Q: The target is a peptidase S1 domain-containing protein: MIGKRYSAEQPIGGRVYKVGRTTGETYGSIINKCVTLVVEYRKEEQLKYGYPPVAYFYCQMEANYYAADGDSGAPVFYSYRNVAAELYGIHVGVTKTGSSIYSPIDGIEKDLRITLDITGG

The starting binder is an antibody Fv: VH: EVQLVQSGPEVKKPGASIKVSCRASGYTSDVYNITWVRQAPGQGLEWMGWISIYSGATNSAQKFQGRVTMTTDTSTSTAYMEVRSLRSDDTAVYYCARQDSGPLPEGLKEYWGQGTLVTVSS VL: DIVMTQSPLSLPVTLGQPASISCRSSRGSLYENSPVGYNWFQQRPGQSPRRLIHNASNRDSGVPDRFSGSGSRTDFTLKISRVEAEDVGVYYCMQSQDVPRTFGQGTKVEIK

Here is the predicted structure of the unmutated complex.
Amino acid sequence: MIGKRYSAEQPIGGRVYKVGRTTGETYGSIINKCVTLVVEYRKEEQLKYGYPPVAYFYCQMEANYYAADGDSGAPVFYSYRNVAAELYGIHVGVTKTGSSIYSPIDGIEKDLRITLDITGG
Amino acid sequence: EVQLVQSGPEVKKPGASIKVSCRASGYTSDVYNITWVRQAPGQGLEWMGWISIYSGATNSAQKFQGRVTMTTDTSTSTAYMEVRSLRSDDTAVYYCARQDSGPLPEGLKEYWGQGTLVTVSS
Amino acid sequence: DIVMTQSPLSLPVTLGQPASISCRSSRGSLYENSPVGYNWFQQRPGQSPRRLIHNASNRDSGVPDRFSGSGSRTDFTLKISRVEAEDVGVYYCMQSQDVPRTFGQGTKVEIK
């Protein structure tokens, strides 16, 4: 990883790559920007990790690369052939329709407040 | 059309190593993963791990870490999986499989090799 | 590790009749009702596995429409609406949610 780009420089239609622990290296295109992901955690995870029943992730990026739950936290990036990459964000999860959601770098820097608000409820 | 051709069957003694090859042909994407799955005689399927043939990035099940090495040769579109310190319970058919790593939904195609029987016996 | 439990393990069927195989995951998706990462495979005698269904309900290309998948959370079902002779084999559910990916024990489908 040789740099980063904020969401303003991640255009719809742009190619993105992800290297996830479960599904490996996959790619797709950005299909929407600044979408809200709503996560409803199972009771087991709430008890085990202290998660709230529901979390809201604002201004996330939506892309059509393939991912699974175990890929959460994977880097999402643009690859310049085989030698250089710029970090775009971090993979968060998938929608009910199967598209992927990642948090852009600028969104990651803000999201801690939202997560704390939910866990404080 | 994508085809995966694996190396032929082998018989090994306990303690030896085996390196199984999986050559892809007919490929149309420059980013894809090779998954390794094994099946002991009369048993079910066991996932071992994946390797990206383009980048060489890899991950595997914890039980195989330390004994299994996955590598690639991008010039020949070939993935390799090596199991060291073979035991009799490593006797299995070893399969490689791949899917295009491209966008949903058309990127979720899957192709399997024919399998490689590895017999570990003294 | 996520344990995938299939039922039944042996399924004798009559040609032309429906068949149903159940699979339960020891852990569901982190996200409520997500179908992602739950798959069904067929292995005919002497052949390599073949994926039939991905993400709980989506048929892979070239898979006959008599195969359908359904389910959510931890409970998934594969149905064959009308069994044909070529459907003999072992069927596996599989989760790709986390590492290691795991298969169910398999369900052997035989014609009776």

Where do they meet?

A: The heavy chain covers target R21 through Y27 and reaches Y66. The light chain meets target R21 and T22, the charged R42, E45 and D69, and the region around V94. Numbering is sequential along each chain; binder residues are marked heavy or light, and unmarked residues are the target's. Every structure, gain, loss and neutral effect here is a computational estimate, not a measurement.

Q: Is heavy N33T with light R27Q/N55M/Q97S harmful or helpful?

A: Very harmful, the prediction suggests. Heavy N33 originally hydrogen-bonds to the backbone of T23 and E25, and light Q97 to that of D69. Threonine and serine may fall short of those partners, but the variant has no reliable placement to inspect.

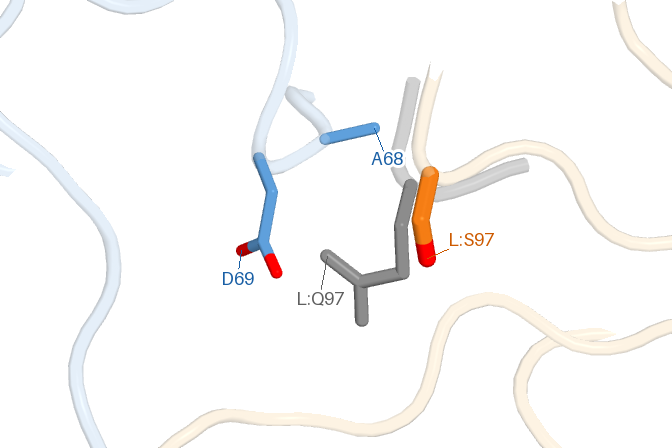
Light Q97S near target A68 and D69, with the old side chain gray, the new one orange and target residues blue. Throughout, dashed lines are the polar contacts of just the one model drawn; the text follows the consensus of the predictions, so the two can differ.

Q: How does heavy L108M with light V36L/Q97H/R101S bind compared with the running best?

A: It is predicted to bind far more weakly. Before mutation, heavy L108 rests against Y66 and light V36 against V94, while light Q97 and light R101 bond to target backbone. Serine probably cannot replace arginine's reach to T22, though the new geometry is uncertain.

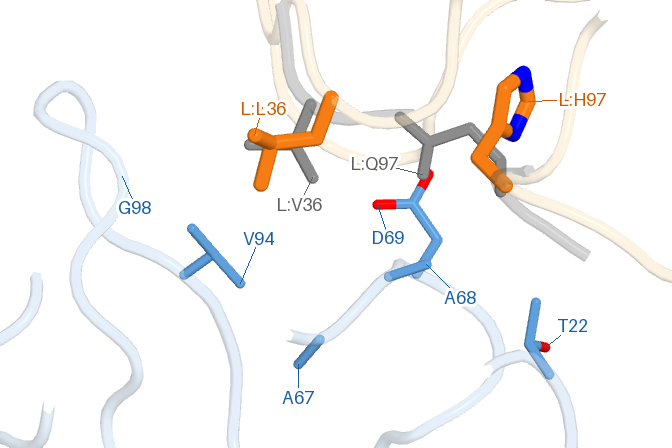
Light Q97H/V36L with target T22, D69 and V94.

Q: True or false: heavy N33L with light Y31F/E32Q/S96H makes a weaker binder.

A: True, far weaker in the model, with no dependable arrangement. Leucine lacks the hydrogen-bonding amide of heavy N33, and phenylalanine lacks the hydroxyl that links light Y31 to the V92 backbone. Either loss could matter.

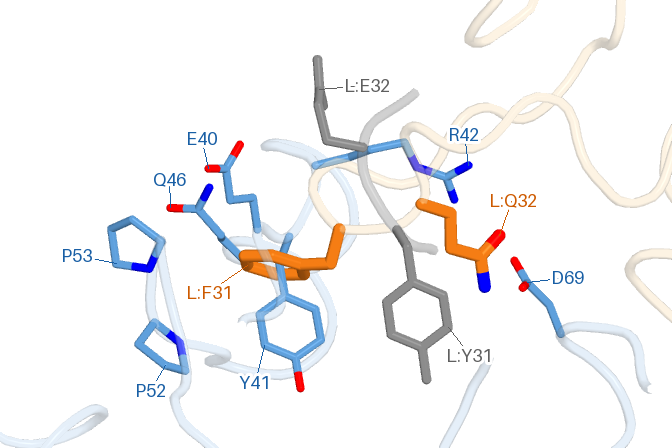
Light Y31F/E32Q, overlaid on the earlier pose, near target E40, R42 and D69.

Q: Does heavy V31R/Y54F with light L30R help or harm?

A: It is predicted to help, and becomes the running best. Heavy R31 keeps valine's contact with Y27 and adds packing on Y17, a salt bridge to E25 and a hydrogen bond to S79. Heavy F54 trades backbone hydrogen bonds for packing against R81 and V83. Light R30 forms a salt bridge with E45, which leucine merely lay against. Both arginines plausibly suit their acidic neighbours, but no mutation is isolated.

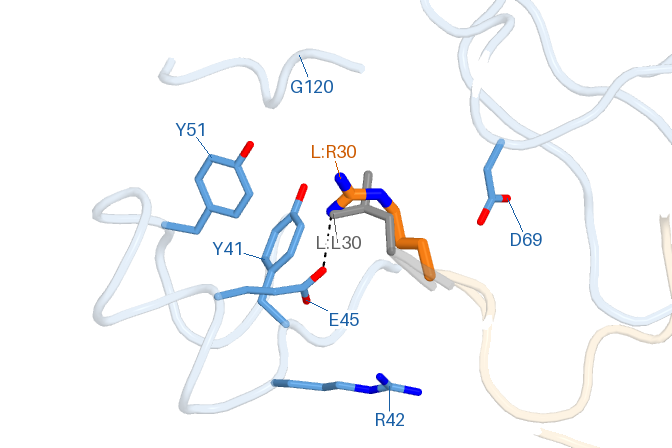
Light L30R among target R42, E45 and D69.

Q: How does adding heavy N59Q/G102Y and light G37V compare?

A: Modelled binding is weaker. Replacing the glycines brings heavy Y102 against Y27 and G28, and light V37 against A68. However, heavy position 59 loses its hydrogen bond to the R21 backbone, and heavy L104 loses its hold on N64 and Y66. The added bulk may displace the third heavy loop.

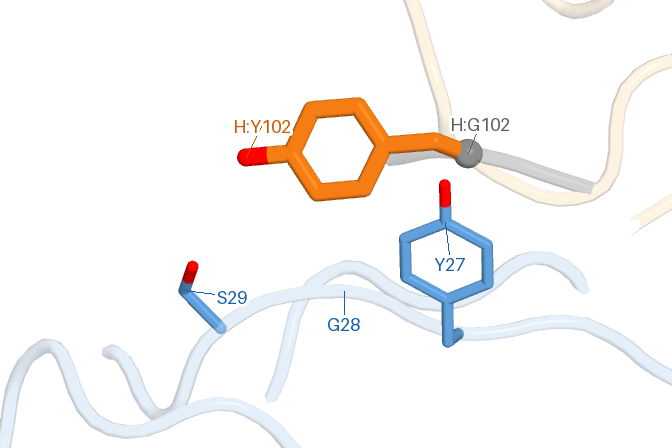
Heavy G102Y beside target Y27, G28 and S29.

Q: True or false: heavy D30N/S55D with light V36P/N55G weakens binding.

A: True, by a large predicted margin. Heavy S55 sits near E25, where aspartate could be repelled, and proline could distort the loop holding light V36 against Y66. Without a trustworthy structure, both remain guesses.

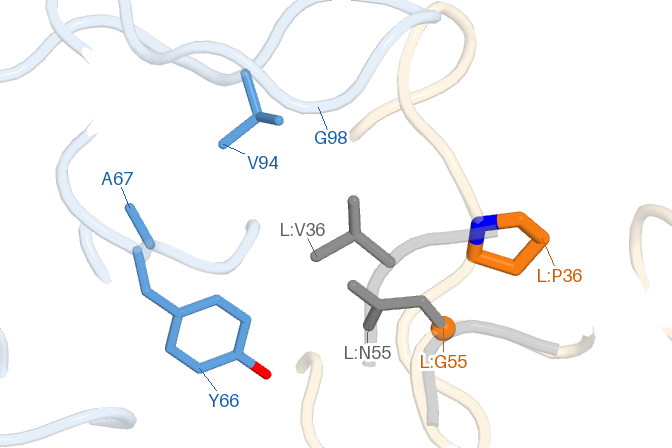
Light V36P/N55G, overlaid on the earlier pose, near target Y66 and V94.

Q: Is heavy L104F with light S34N harmful or helpful?

A: Helpful, by the computed estimate, and both carry forward. Heavy F104 still meets Y66, now with an aromatic side chain, although the backbone bond to N64 disappears. Light S34 only brushes T95, whereas asparagine hydrogen-bonds to the T97 backbone. Either the ring or the longer polar reach could explain the gain.

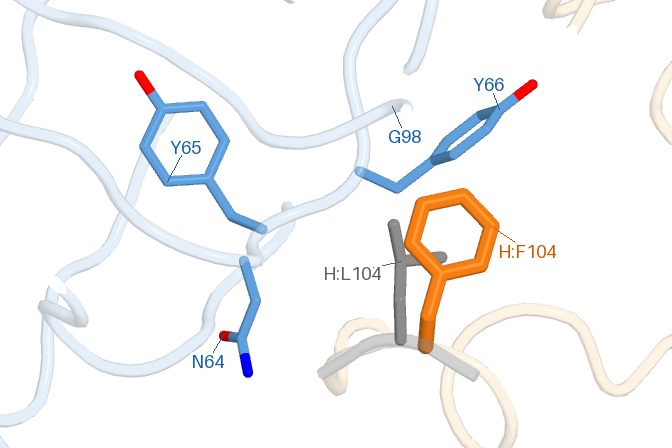
Heavy L104F with target N64, Y66 and G98.

Q: How does light G28K/Y31L/V99L bind relative to the running best?

A: More weakly, in the prediction. Light K28 loses glycine's backbone bond to R42. Light Y31 now bonds to the V38 backbone and lies against E40, T95 and K96, but leucine retains only T95. Light L99 also loosens valine's contact with T22, so the interface seems to thin at each site.

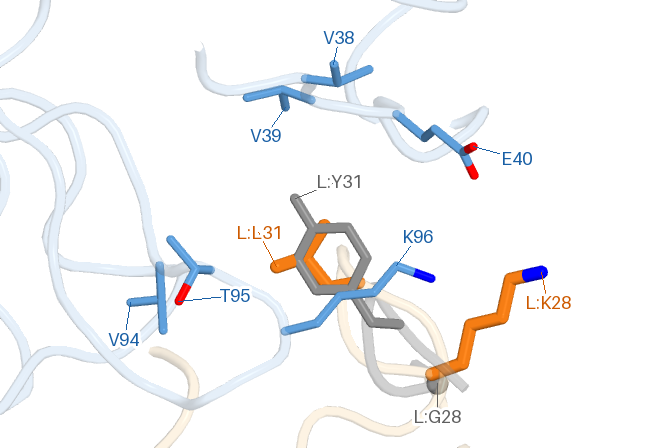
Light Y31L/G28K with target V38, E40, T95 and K96.

Q: True or false: heavy R31G/F104K with light S29T/R30V gives a weaker binder.

A: True, it is expected to be much weaker. The mutations remove the charges pairing heavy R31 with E25 and light R30 with E45 and D69, plus the ring facing Y66. Those losses are plausible causes, though no convincing complex emerges.

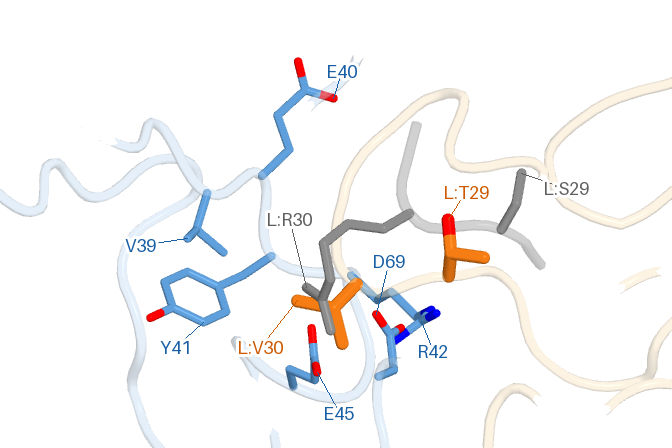
Light R30V/S29T, overlaid on the earlier pose, near target R42, E45 and D69.

Q: Does heavy S52L/S55G/S101T/G102D harm or help?

A: It harms predicted binding greatly. Heavy S52 hydrogen-bonds to E25, and heavy S101 to the backbone of E25 and Y27. Leucine's side chain cannot make such bonds, and aspartate may crowd Y27, but the new contacts are unresolved.

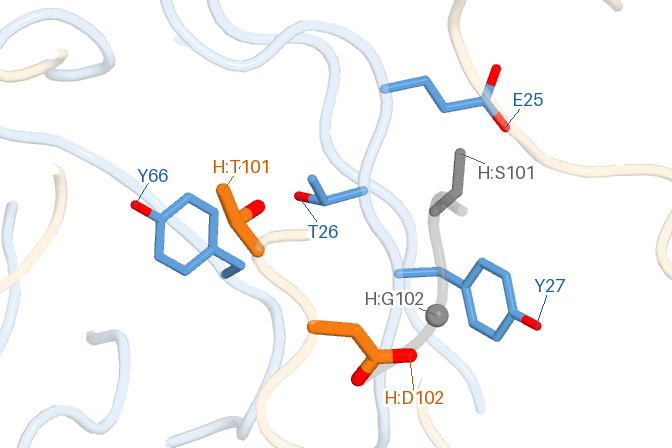
Heavy S101T/G102D, overlaid on the earlier pose, along target E25, T26 and Y27.

Q: Describe how heavy S52Y with light Y31R/S96H compares.

A: Computed binding is far weaker, with no settled orientation. Tyrosine may be too bulky where heavy S52 meets E25, and arginine removes the light Y31 ring while bringing positive charge near K96. Light S96 has only glancing contacts to lose.

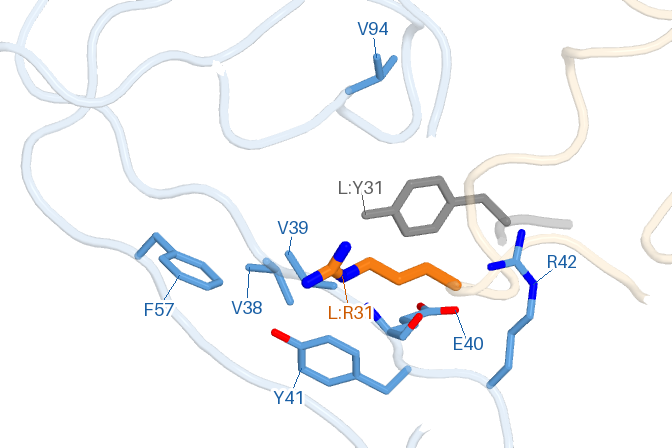
Light Y31R, overlaid on the earlier pose, near target V38, E40 and V94.

Q: True or false: heavy S101T with light N33G/Q97R weakens the binder.

A: True, according to the model. Heavy T101 loses serine's bond to the E25 backbone. Light R97 exchanges a bond to the D69 backbone for a salt bridge, but sits near the positive R42, and light R30 loses its own bridge to D69. The two binder arginines may compete for one acid.

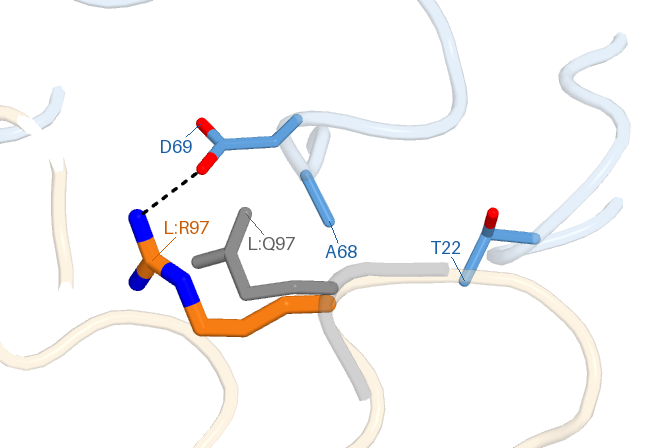
Light Q97R beside target T22, A68 and D69.

Q: Is heavy N33L with light V99S/R101T harmful or helpful?

A: Severely harmful, as predicted. Heavy N33 bonds to the E25 backbone, while light V99 and light R101 hold T22. Removing the amide and shortening the other side chains probably undoes these contacts, though the variant cannot be placed with confidence.

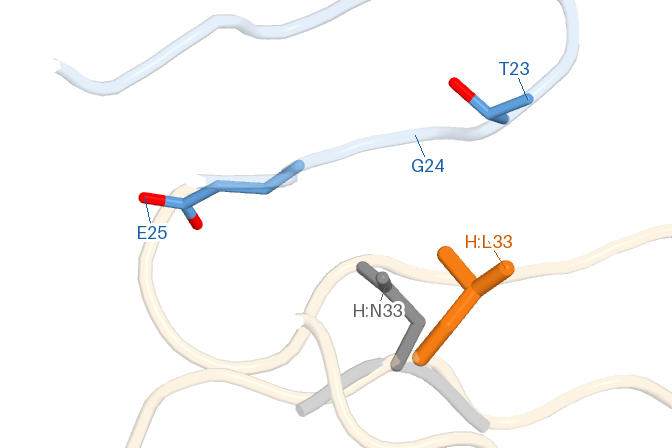
Heavy N33L next to target T23, G24 and E25.

Q: How does heavy F54Q/P103I with light G28N/Q97T fare against the running best?

A: Its expected binding is much weaker. Heavy Q54 gives up the packing on V83, and heavy I103 touches G28 and N64 instead of Y27 and G28. Light N28 keeps its backbone bond to R42, while light T97 keeps G70 but loses D69. Backbone bonds apparently cannot make up for the lost side-chain fit.

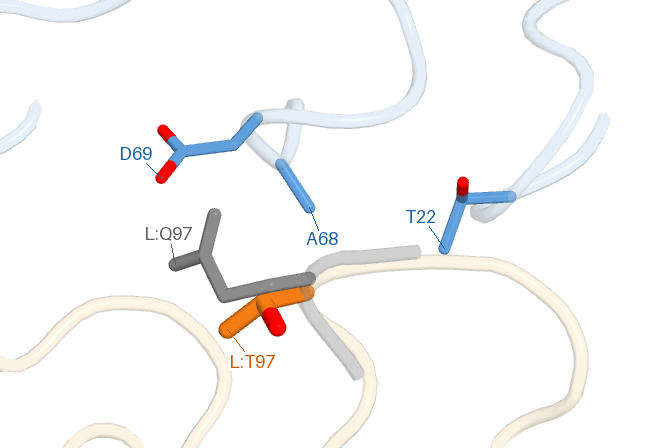
Light Q97T near target T22, A68 and D69.

Q: True or false: heavy Q99R with light S96N makes binding weaker.

A: False; predicted binding barely shifts, and the running best stays. Heavy Q99 has no steady contact, whereas arginine reaches Y66, but heavy F104 loses that same partner, perhaps cancelling the gain. Light N96, like serine, only grazes the target.

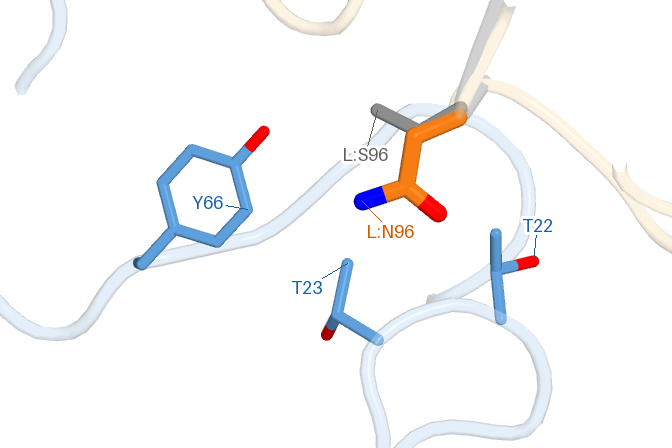
Light S96N with target T22, T23 and Y66.

Q: Does heavy Q99R with light A56V/S96N/R101Y help or harm?

A: It helps in the prediction, giving a new running best. Light Y101 keeps arginine's bond to the T22 backbone and also packs against that residue. Heavy R99 now bonds to the T23 backbone as well as touching Y66, and light N96 bonds to Y66. Given the previous trial, light A56V/R101Y makes the difference in this setting. Tyrosine is the likelier contributor, since light position 56 has no steady target contact.

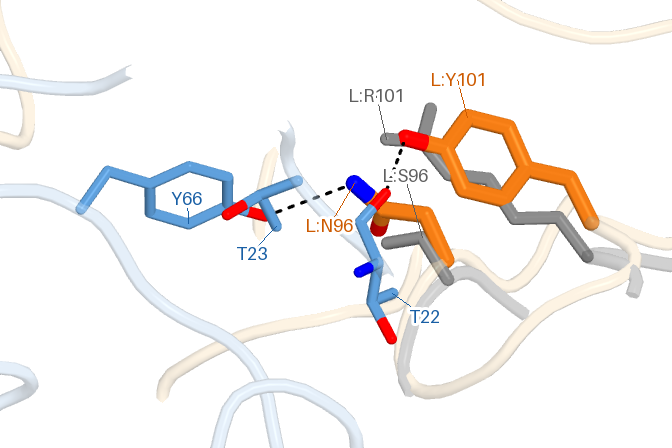
Light S96N/R101Y beside target T22, T23 and Y66.

Q: How does heavy N33H/N59F/R99Y/L108G compare?

A: It is modelled as far weaker, with no reliable fit. Rings replace the side chains that bond to the backbone of E25, R21 and T23, and glycine removes leucine's contact with Y66. Crowding and lost hydrogen bonds may both contribute.

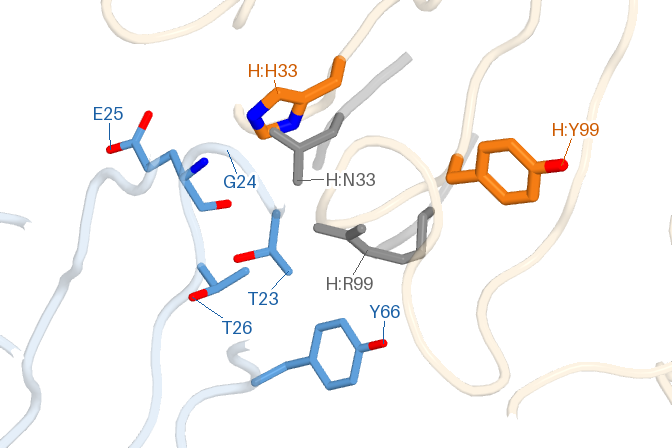
Heavy N33H/R99Y with target T23, E25 and Y66.

Q: Which design is best overall?

A: The one carrying heavy V31R/Y54F/Q99R/L104F and light L30R/S34N/A56V/S96N/R101Y. It is predicted to be far better than the start, with a confidently modelled interface.

Its sequence is: VH: EVQLVQSGPEVKKPGASIKVSCRASGYTSDRYNITWVRQAPGQGLEWMGWISIFSGATNSAQKFQGRVTMTTDTSTSTAYMEVRSLRSDDTAVYYCARRDSGPFPEGLKEYWGQGTLVTVSS VL: DIVMTQSPLSLPVTLGQPASISCRSSRGSRYENNPVGYNWFQQRPGQSPRRLIHNVSNRDSGVPDRFSGSGSRTDFTLKISRVEAEDVGVYYCMQNQDVPYTFGQGTKVEIK

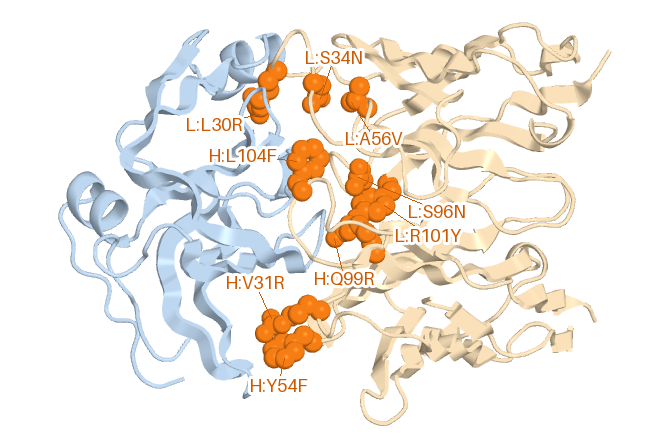
The whole final complex, target pale blue and binder pale orange, with side chains that differ from the start as orange spheres.

Q: What does this target want from a binder?

A: The mutations come in groups, so single-position preferences are inferences. The predictions favor arginine at heavy 31 for E25, and at light 30 for E45 and D69. They favor aromatic rings at heavy 54 by V83, heavy 104 by Y66, light 31 by T95 and K96, and light 101 by T22. They also favor polar side chains that fit the target backbone: heavy N33, S52, N59, R99 and S101 along target R21 to Y27, and light Q97 at D69.

They disfavor bulky or greasy replacements for the small polar residues, short side chains at light 101, and a second arginine competing for D69 beside R42.